# Tuning a minibinder against a spore cortex-lytic protein

The target is a spore cortex-lytic protein from Evtepia, or possibly one domain of it.

Target sequence: MPYSGTLMTRVFTSRSQLPVEDAAVSILQHEPGGRQRLINIQTSDRSGNTVPTIIETPDAQNSQSPGQETPFSLCDIWVECPGYQLLLIQNVQIFPGIASIQDLPLIPLAETGGRPASKVDISPQDL

Starting binder, 84 residues: MTFREYTERFVEENREKIRAAFGSDEAIQIIGGMIAYVQKFRLPVDSPLFALLAEDIRDGDYAQARMISPVLEKLFDKWLAENQ

The two are predicted to dock like this:
């Protein structure tokens, strides 16, 4: 029987720490060859929370044996919400039997002068 | 206008290009929706969801696109309601 842990997230504004509802939260794992696989995608609820996602992990006893795989799984989290900068969290460790909580602070897009623009400045190339 | 209506208009205007690139009517709906979403919110072209779906769709695998599509639709419609 495979082992597992869970990952729950909390989405909030970085500065005011107010919950952010309806942020798209993606949980992914890397596959051989560099492609990523989507484990789950949710929107955050009114309190900024997601429902725990079950993530398969190696056996907890692997940390006791030389040459064994690590006792945790790695995953990445991508957070997208209109009006906020894209947030990428990498290499979150999920341990068997552990309920993990990852905080996801979002930064609102900064605007100065002129008309408001709906723009996420994470890359030099815009669409 | 709803997300579905916006994406249908975009797809209609670009149908030949999308069909030639992806070869599937299902892909046309999903890709058109993502392009419309990105253009409306000015998200970067290298959004990780875009990159993920483009590879899948070229391989004829729509499982992840079906997981993502309803989330994007919800977010687009929320944005419209808040910015109308």
């Amino acid at each position: 029987m495979p082992y597992s842990g869970t990952l729950m997230t909390r989405v909030f504004t970085s500065r005011s720490q107010l919950p952010v509802e309806d942020a798209a939260v993606s949980i992914l794992q890397h596959e051989p060859g560099g492609r990523q696989r989507l484990i789950n995608i949710q929107t955050s609820d009114r309190s900024g929370n997601t429902v725990p996602t079950i993530i398969e992990t190696p056996d907890a006893q692997n940390s006791q044996s030389p040459g064994q795989e690590t006792p945790f799984s790695l995953c990445d989290i991508w957070v997208e919400c209109p009006g906020y900068q894209l947030l990428l969290i990498q290499n979150v460790q999920i341990f068997p039997g552990i309920a993990s909580i990852q905080d996801l602070p979002l930064i609102p897009l900064a605007e100065t002068g002129g008309r408001p623009a709906s723009k996420v400045d994470i890359s030099p190339q815009d669409l | 206008m709803t997300f579905r209506e916006y994406t249908e208009r975009f797809v209609e205007e670009n149908r030949e290009k999308i069909r030639a690139a992806f070869g599937s009517d299902e892909a046309i709906q999903i890709i058109g929706g993502m392009i419309a979403y990105v253009q409306k919110f000015r998200l970067p072209v290298d959004s990780p969801l875009f990159a993920l779906l483009a590879e899948d769709i070229r391989d004829g695998d729509y499982a992840q696109a079906r997981m993502i599509s309803p989330v994007l639709e919800k977010l687009f419609d929320k944005w419209l309601a808040e910015n109308q």

The site spans several strands and adjoining loops. Target Ala24, Leu38, Ile41, Trp78 and Pro82 offer nonpolar surface, while target Asp22, Arg35 and Glu80 supply charges. The binder meets them mainly with helices 3 and 4.

Every structure and outcome here is computed, and none comes from a binding measurement. Each mutant is built from and compared with the reference, the best design so far. Residues belong to the binder unless marked as the target's.

## Mutant 1

What do Phe41→Gln in helix 2 and Leu49→Asn and Asp59→Trp in helix 3 do together?

Result: The mutant is predicted to bind more weakly, and has no reliable placement. In the reference, Phe41 rests on target Pro82, Leu49 covers target Trp78 and Glu80, and Asp59 pairs with target Arg35. Lost nonpolar surface or lost charge could be responsible.

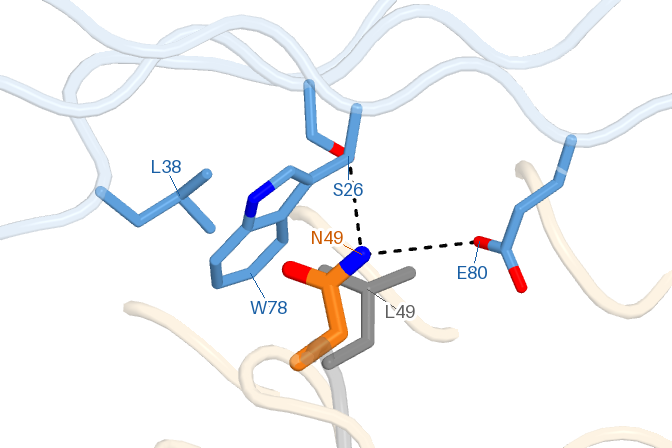
Leu49→Asn, with the old side chain gray, the new one orange, and target Ser26, Leu38, Trp78 and Glu80 blue. Dashes in these pictures mark polar contacts in a single prediction; the description keeps to bonds found in a majority of the models.

## Mutant 2

What does Phe41→Gln do alone?

Result: Predicted binding is about the same, so the reference stays. Glutamine only grazes target Pro82, suggesting that the ring is dispensable and that the previous loss involves the other replacements.

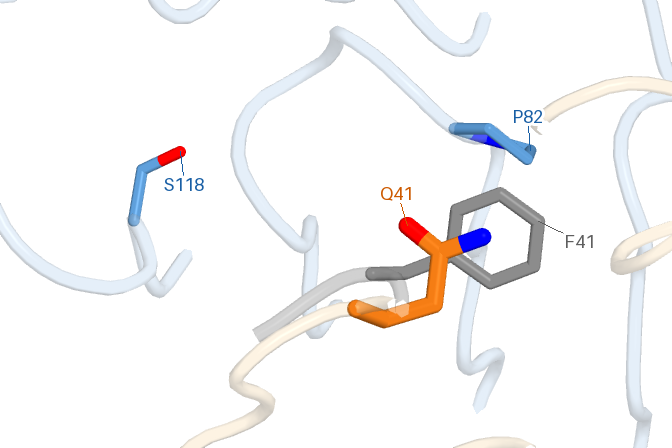
Phe41→Gln beside target Pro82 and Ser118.

## Mutant 3

How does helix 4 respond to Met67→Trp and Lys78→His?

Result: Binding is far less likely, by the model, and no dependable pose emerges. Tryptophan may be too bulky where methionine meets target Leu38, and mostly neutral histidine may forfeit lysine's salt bridge to target Asp22.

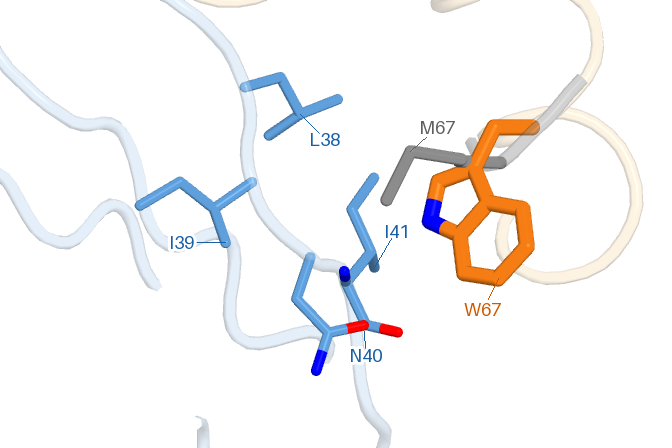
Met67→Trp beside target Leu38 through Ile41.

## Mutant 4

What follows from Met67→Arg and Ser69→Ala, both in helix 4?

Result: The modelled interface improves, and this mutant becomes the reference. Arg67 keeps methionine's contact with target Leu38 and adds hydrogen bonds to the backbone of target Leu38 and Ile39. Its long stem and hydrogen-donating tip plausibly suit this strand. Position 69 has no lasting contact either way, but may contribute indirectly. As the binder shifts, Leu52 reaches target Trp78 and the Leu49 backbone hydrogen-bonds to target Glu80.

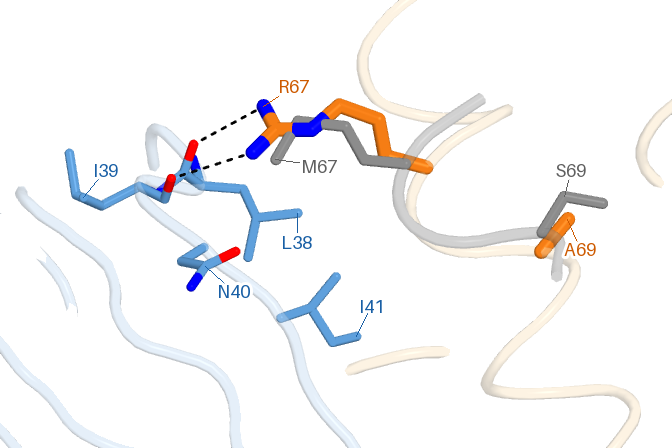
Met67→Arg and Ser69→Ala with target Leu38 through Ile41.

## Mutant 5

What about Phe50→Tyr in helix 3 with Gln64→Tyr in helix 4?

Result: The modelled interface deteriorates sharply. Tyr64 still lies against target Leu38 but lacks glutamine's hydrogen bond to its backbone, and Leu49 leaves target Trp78. The missing bond may matter, although Tyr50, without a steady target contact, could also disturb the fold.

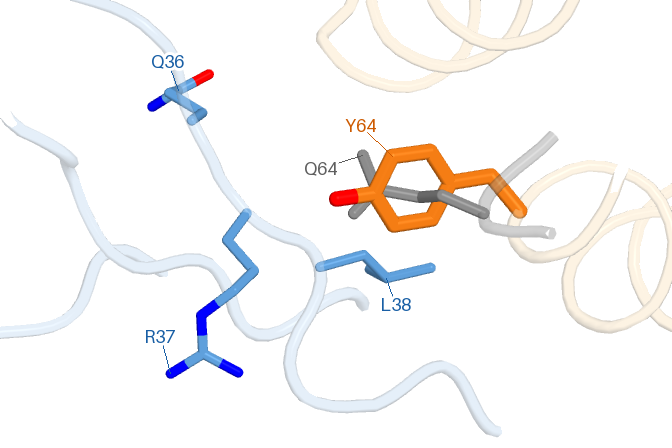
Gln64→Tyr beside target Gln36, Arg37 and Leu38.

## Mutant 6

How do Ala21→Phe in helix 1 and Arg67→Leu fare?

Result: Weaker binding is predicted. Position 21 stays off the interface, while Leu67 merely brushes target Ile41. Its side chain cannot make arginine's hydrogen bonds to the target backbone, a likely part of the cost.

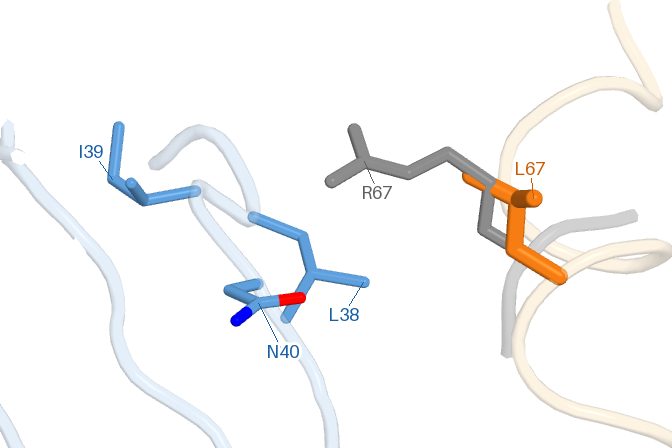
Arg67→Leu beside target Leu38, Ile39 and Asn40.

## Mutant 7

What is the effect of Lys17→Asn in helix 1?

Result: The modelled interface is about as good as before, and the reference stands. The pose moves, but neither side chain holds a target contact.

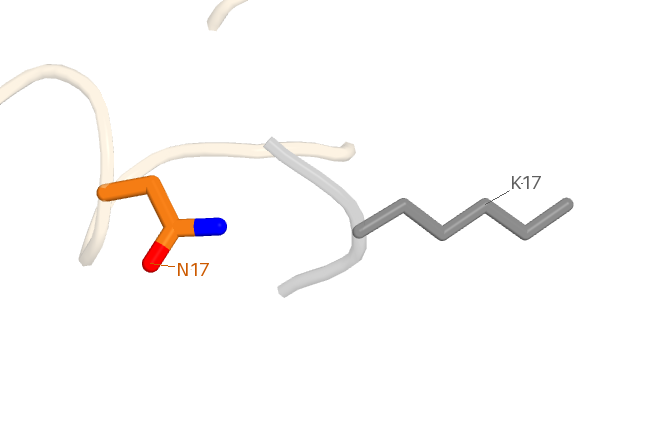
Lys17→Asn, with the old binder overlaid on the new pose and no target residue close enough to draw.

## Mutant 8

What happens when Lys17→His and Leu49→Asn join the loop replacement Asp61→Tyr?

Result: The mutant is much less likely to bind, by the model, which cannot place it with confidence. In the reference, Leu49 fits against target Ile41, Trp78 and Glu80, and Asp61 forms a salt bridge with target Arg35. Polar asparagine may suit the first setting poorly, and tyrosine lacks the charge for the second.

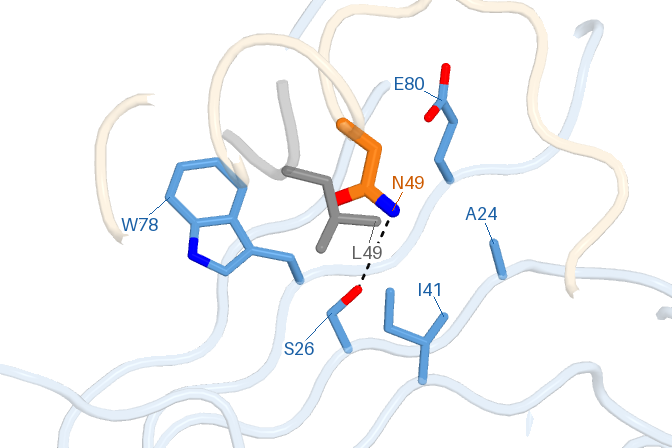
Leu49→Asn among target Ile41, Trp78 and Glu80.

## Mutant 9

What does Ala36→Val do in helix 2?

Result: The mutant is predicted to bind more weakly. Neither residue steadily touches the target, yet the binder moves, and Pro48 and the Leu49 backbone lose contacts with target Glu80. The branched side chain may alter how the helices pack.

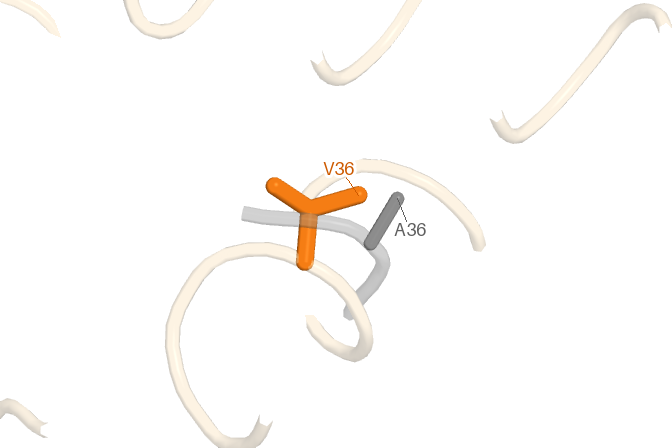
Ala36→Val, with no target residue near enough to show.

## Mutant 10

How do Ala27→Asp in helix 2, Pro44→Ala in a loop and Glu82→Leu in helix 4 combine?

Result: Tighter binding is predicted, and all three enter the reference. Leu82 settles against target Pro82, which the glutamate only skims, and Lys78 gains a hydrogen bond to the backbone of target Glu21. Ala44 gives up proline's contact with target Arg115, and position 27 stays off the interface. The added nonpolar packing is a plausible cause, though it is not tested alone.

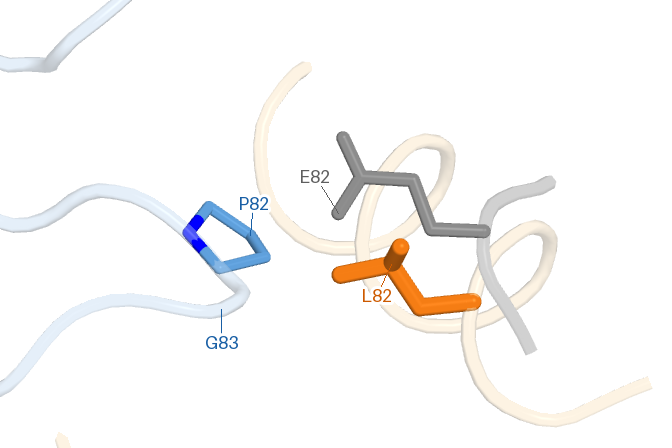
Glu82→Leu beside target Pro82 and Gly83.

## Mutant 11

What does Leu49→Phe do by itself?

Result: The modelled interface deteriorates greatly. Phenylalanine still meets target Ile41 and Glu80, but the pose shifts, and target Glu80 loses its hydrogen bonds to Ser47 and the backbone at position 49. The larger ring probably pushes these groups out of alignment.

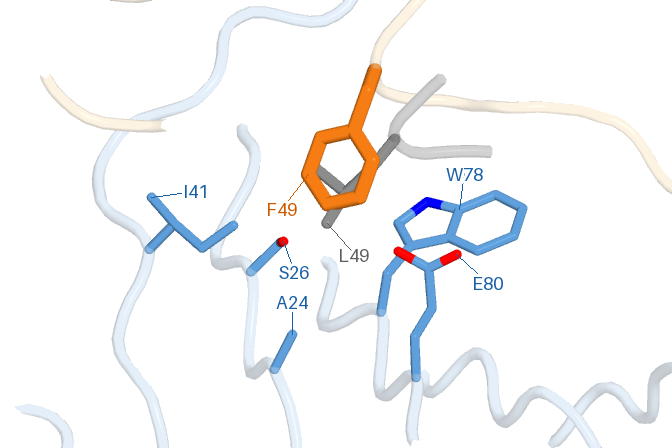
Leu49→Phe among target Ile41, Trp78 and Glu80.

## Mutant 12

What if Leu49→Phe comes with Ile68→Val and Leu75→Arg in helix 4?

Result: By the model, binding is far less likely, with no trustworthy pose. Phe49 alone could explain this. In addition, valine shortens the side chain facing target Leu38, and arginine brings bulk and charge where Leu75 nestles against target Ala24, Glu80 and Pro82.

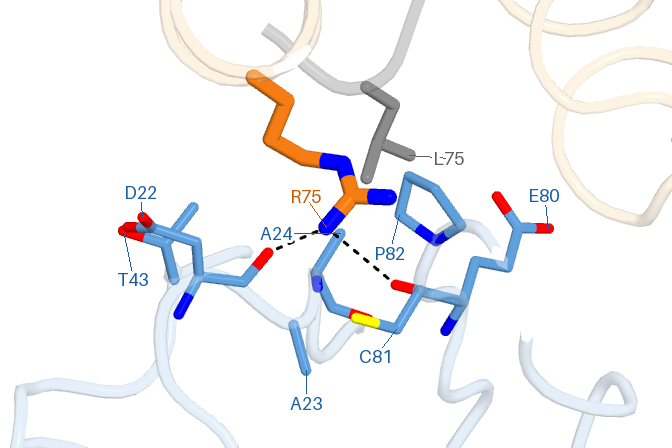
Leu75→Arg near target Ala24, Glu80 and Pro82.

## Mutant 13

How does Leu49→Ile fare alongside Val71→Asn in helix 4?

Result: The mutant is predicted to bind much more weakly, and its position is uncertain. Isoleucine branches nearer the backbone than leucine, which might disturb the bond to target Glu80. Asparagine puts a polar group where valine covers nonpolar target Ala24 and Ile41.

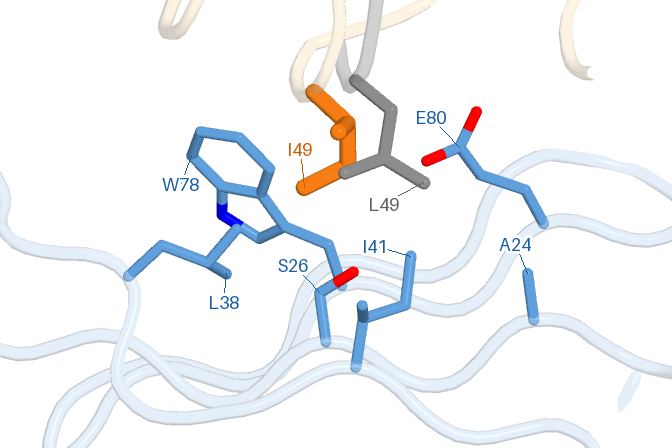
Leu49→Ile near target Ala24, Ile41, Trp78 and Glu80.

## Mutant 14

What comes of the loop replacements Ser47→Tyr and Asp61→Tyr?

Result: The model finds binding much less likely and yields no convincing complex. In the reference, Ser47 hydrogen-bonds to target Glu80, whereas Asp61 now scarcely reaches target Arg35. That makes the loss of the small serine the likelier, though unproven, cause.

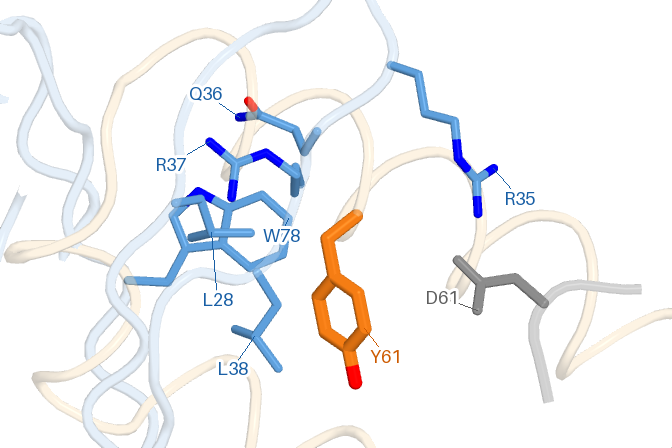
Asp61→Tyr, overlaid on the earlier pose, near target Arg35, Gln36 and Leu38.

## Mutant 15

How does helix 3 respond to Leu49→Tyr and Asp56→Glu?

Result: Far weaker binding is predicted. Tyr49 hydrogen-bonds to target Ser26 and lies against target Ile41 and Trp78, while position 56 loses its faint contact with target Arg35. Target Glu80 bonds to Tyr37 in place of Ser47 and the backbone at position 49, apparently a poor exchange.

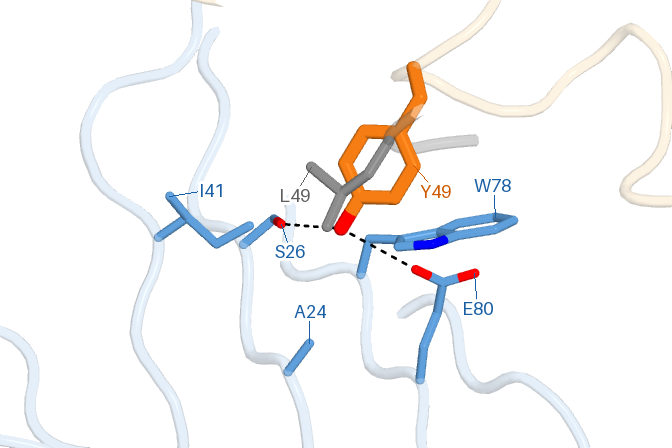
Leu49→Tyr among target Ser26, Ile41, Trp78 and Glu80.

## Mutant 16

What about Leu49→Lys and Leu52→Met in the same helix?

Result: The modelled interface deteriorates severely. Position 49 moves from target Ile41 and Glu80 to target Leu28, and position 52 from target Trp78 to target Gln36 and Arg37. Lysine forms no salt bridge with target Glu80, suggesting that opposite charge cannot substitute for fit here.

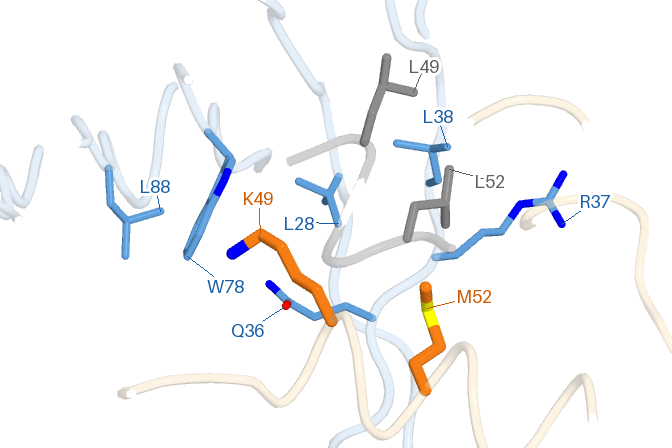
Leu49→Lys and Leu52→Met, with the old binder overlaid on the new pose, near target Leu28, Gln36, Arg37 and Trp78.

## Mutant 17

What follows from Glu55→Arg in helix 3 and Lys78→Arg in helix 4?

Result: Predicted binding hardly changes, and the reference is kept. Arg55 gains a hydrogen bond to the backbone of target Gln36 but sits near the like charge of target Arg35. Arg78 retains lysine's contacts and adds target Cys81. Meanwhile Gln64 and Arg67 lose their bonds to target Leu38, so gains and losses may cancel.

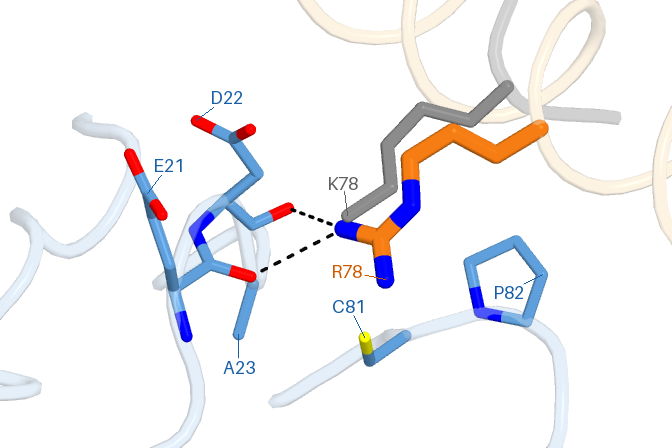
Lys78→Arg near target Glu21, Cys81 and Pro82.

## Mutant 18

What does the loop replacement Ser24→Asp do?

Result: The mutant is predicted to bind more tightly and becomes the reference. Neither residue has a lasting target contact, and Leu49 stops packing against target Glu80 while keeping its backbone bond. The contacts do not explain the gain.

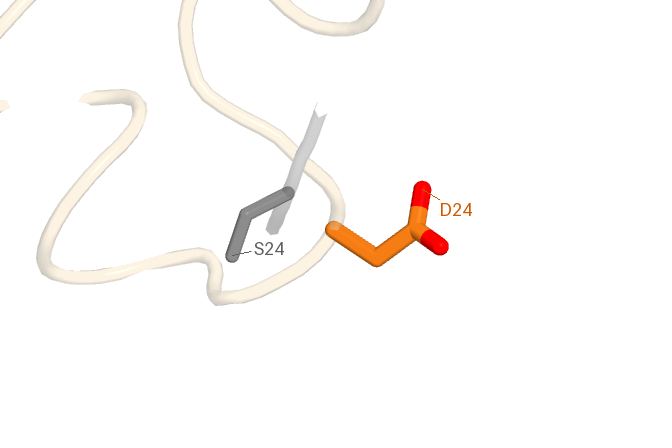
Ser24→Asp, with the old binder overlaid on the new pose and no target residue within drawing range.

## What this target wants

The best design is mutant 18, carrying Ser24→Asp, Ala27→Asp, Pro44→Ala, Met67→Arg, Ser69→Ala and Glu82→Leu. By the model, it is far more likely to bind than the start, and its interface is predicted with confidence.

Final sequence: MTFREYTERFVEENREKIRAAFGDDEDIQIIGGMIAYVQKFRLAVDSPLFALLAEDIRDGDYAQARRIAPVLEKLFDKWLALNQ

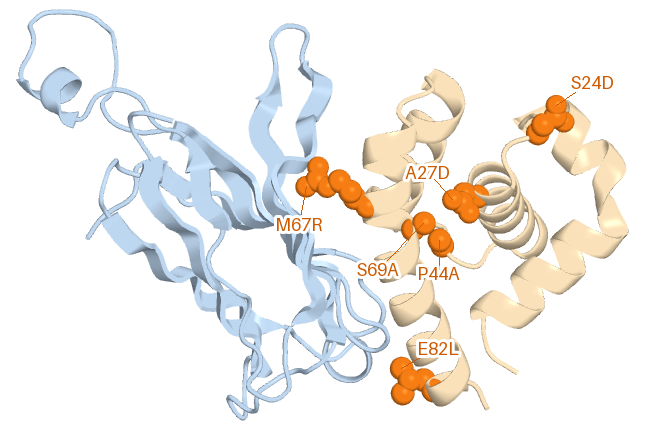
The final complex, with the target pale blue, the binder pale orange and side chains that differ from the start as orange spheres.

Around helix 3, the predictions favor a small Ser47 and the Leu49 backbone hydrogen-bonding to target Glu80, with the Leu49 side chain on target Ile41 and nonpolar Pro48 and Leu52 on target Trp78. Every mutant that replaces Leu49 fares worse, although only phenylalanine is tested alone.

Along helix 4, they favor hydrogen-bonding side chains, Gln64 and Arg67, facing the target backbone at Leu38 and Ile39. A largely nonpolar face follows: Ile68 on target Leu38, Val71 and Leu75 around target Ala24, and Lys78, Trp79 and Leu82 against target Pro82.

The predictions argue against aromatic bulk at positions 47, 49, 64 and 67, and against polar or charged side chains at 49, 71 and 75, though most of that evidence comes from combined replacements. Away from the interface, they favor aspartate over serine at position 24 and alanine over valine at 36.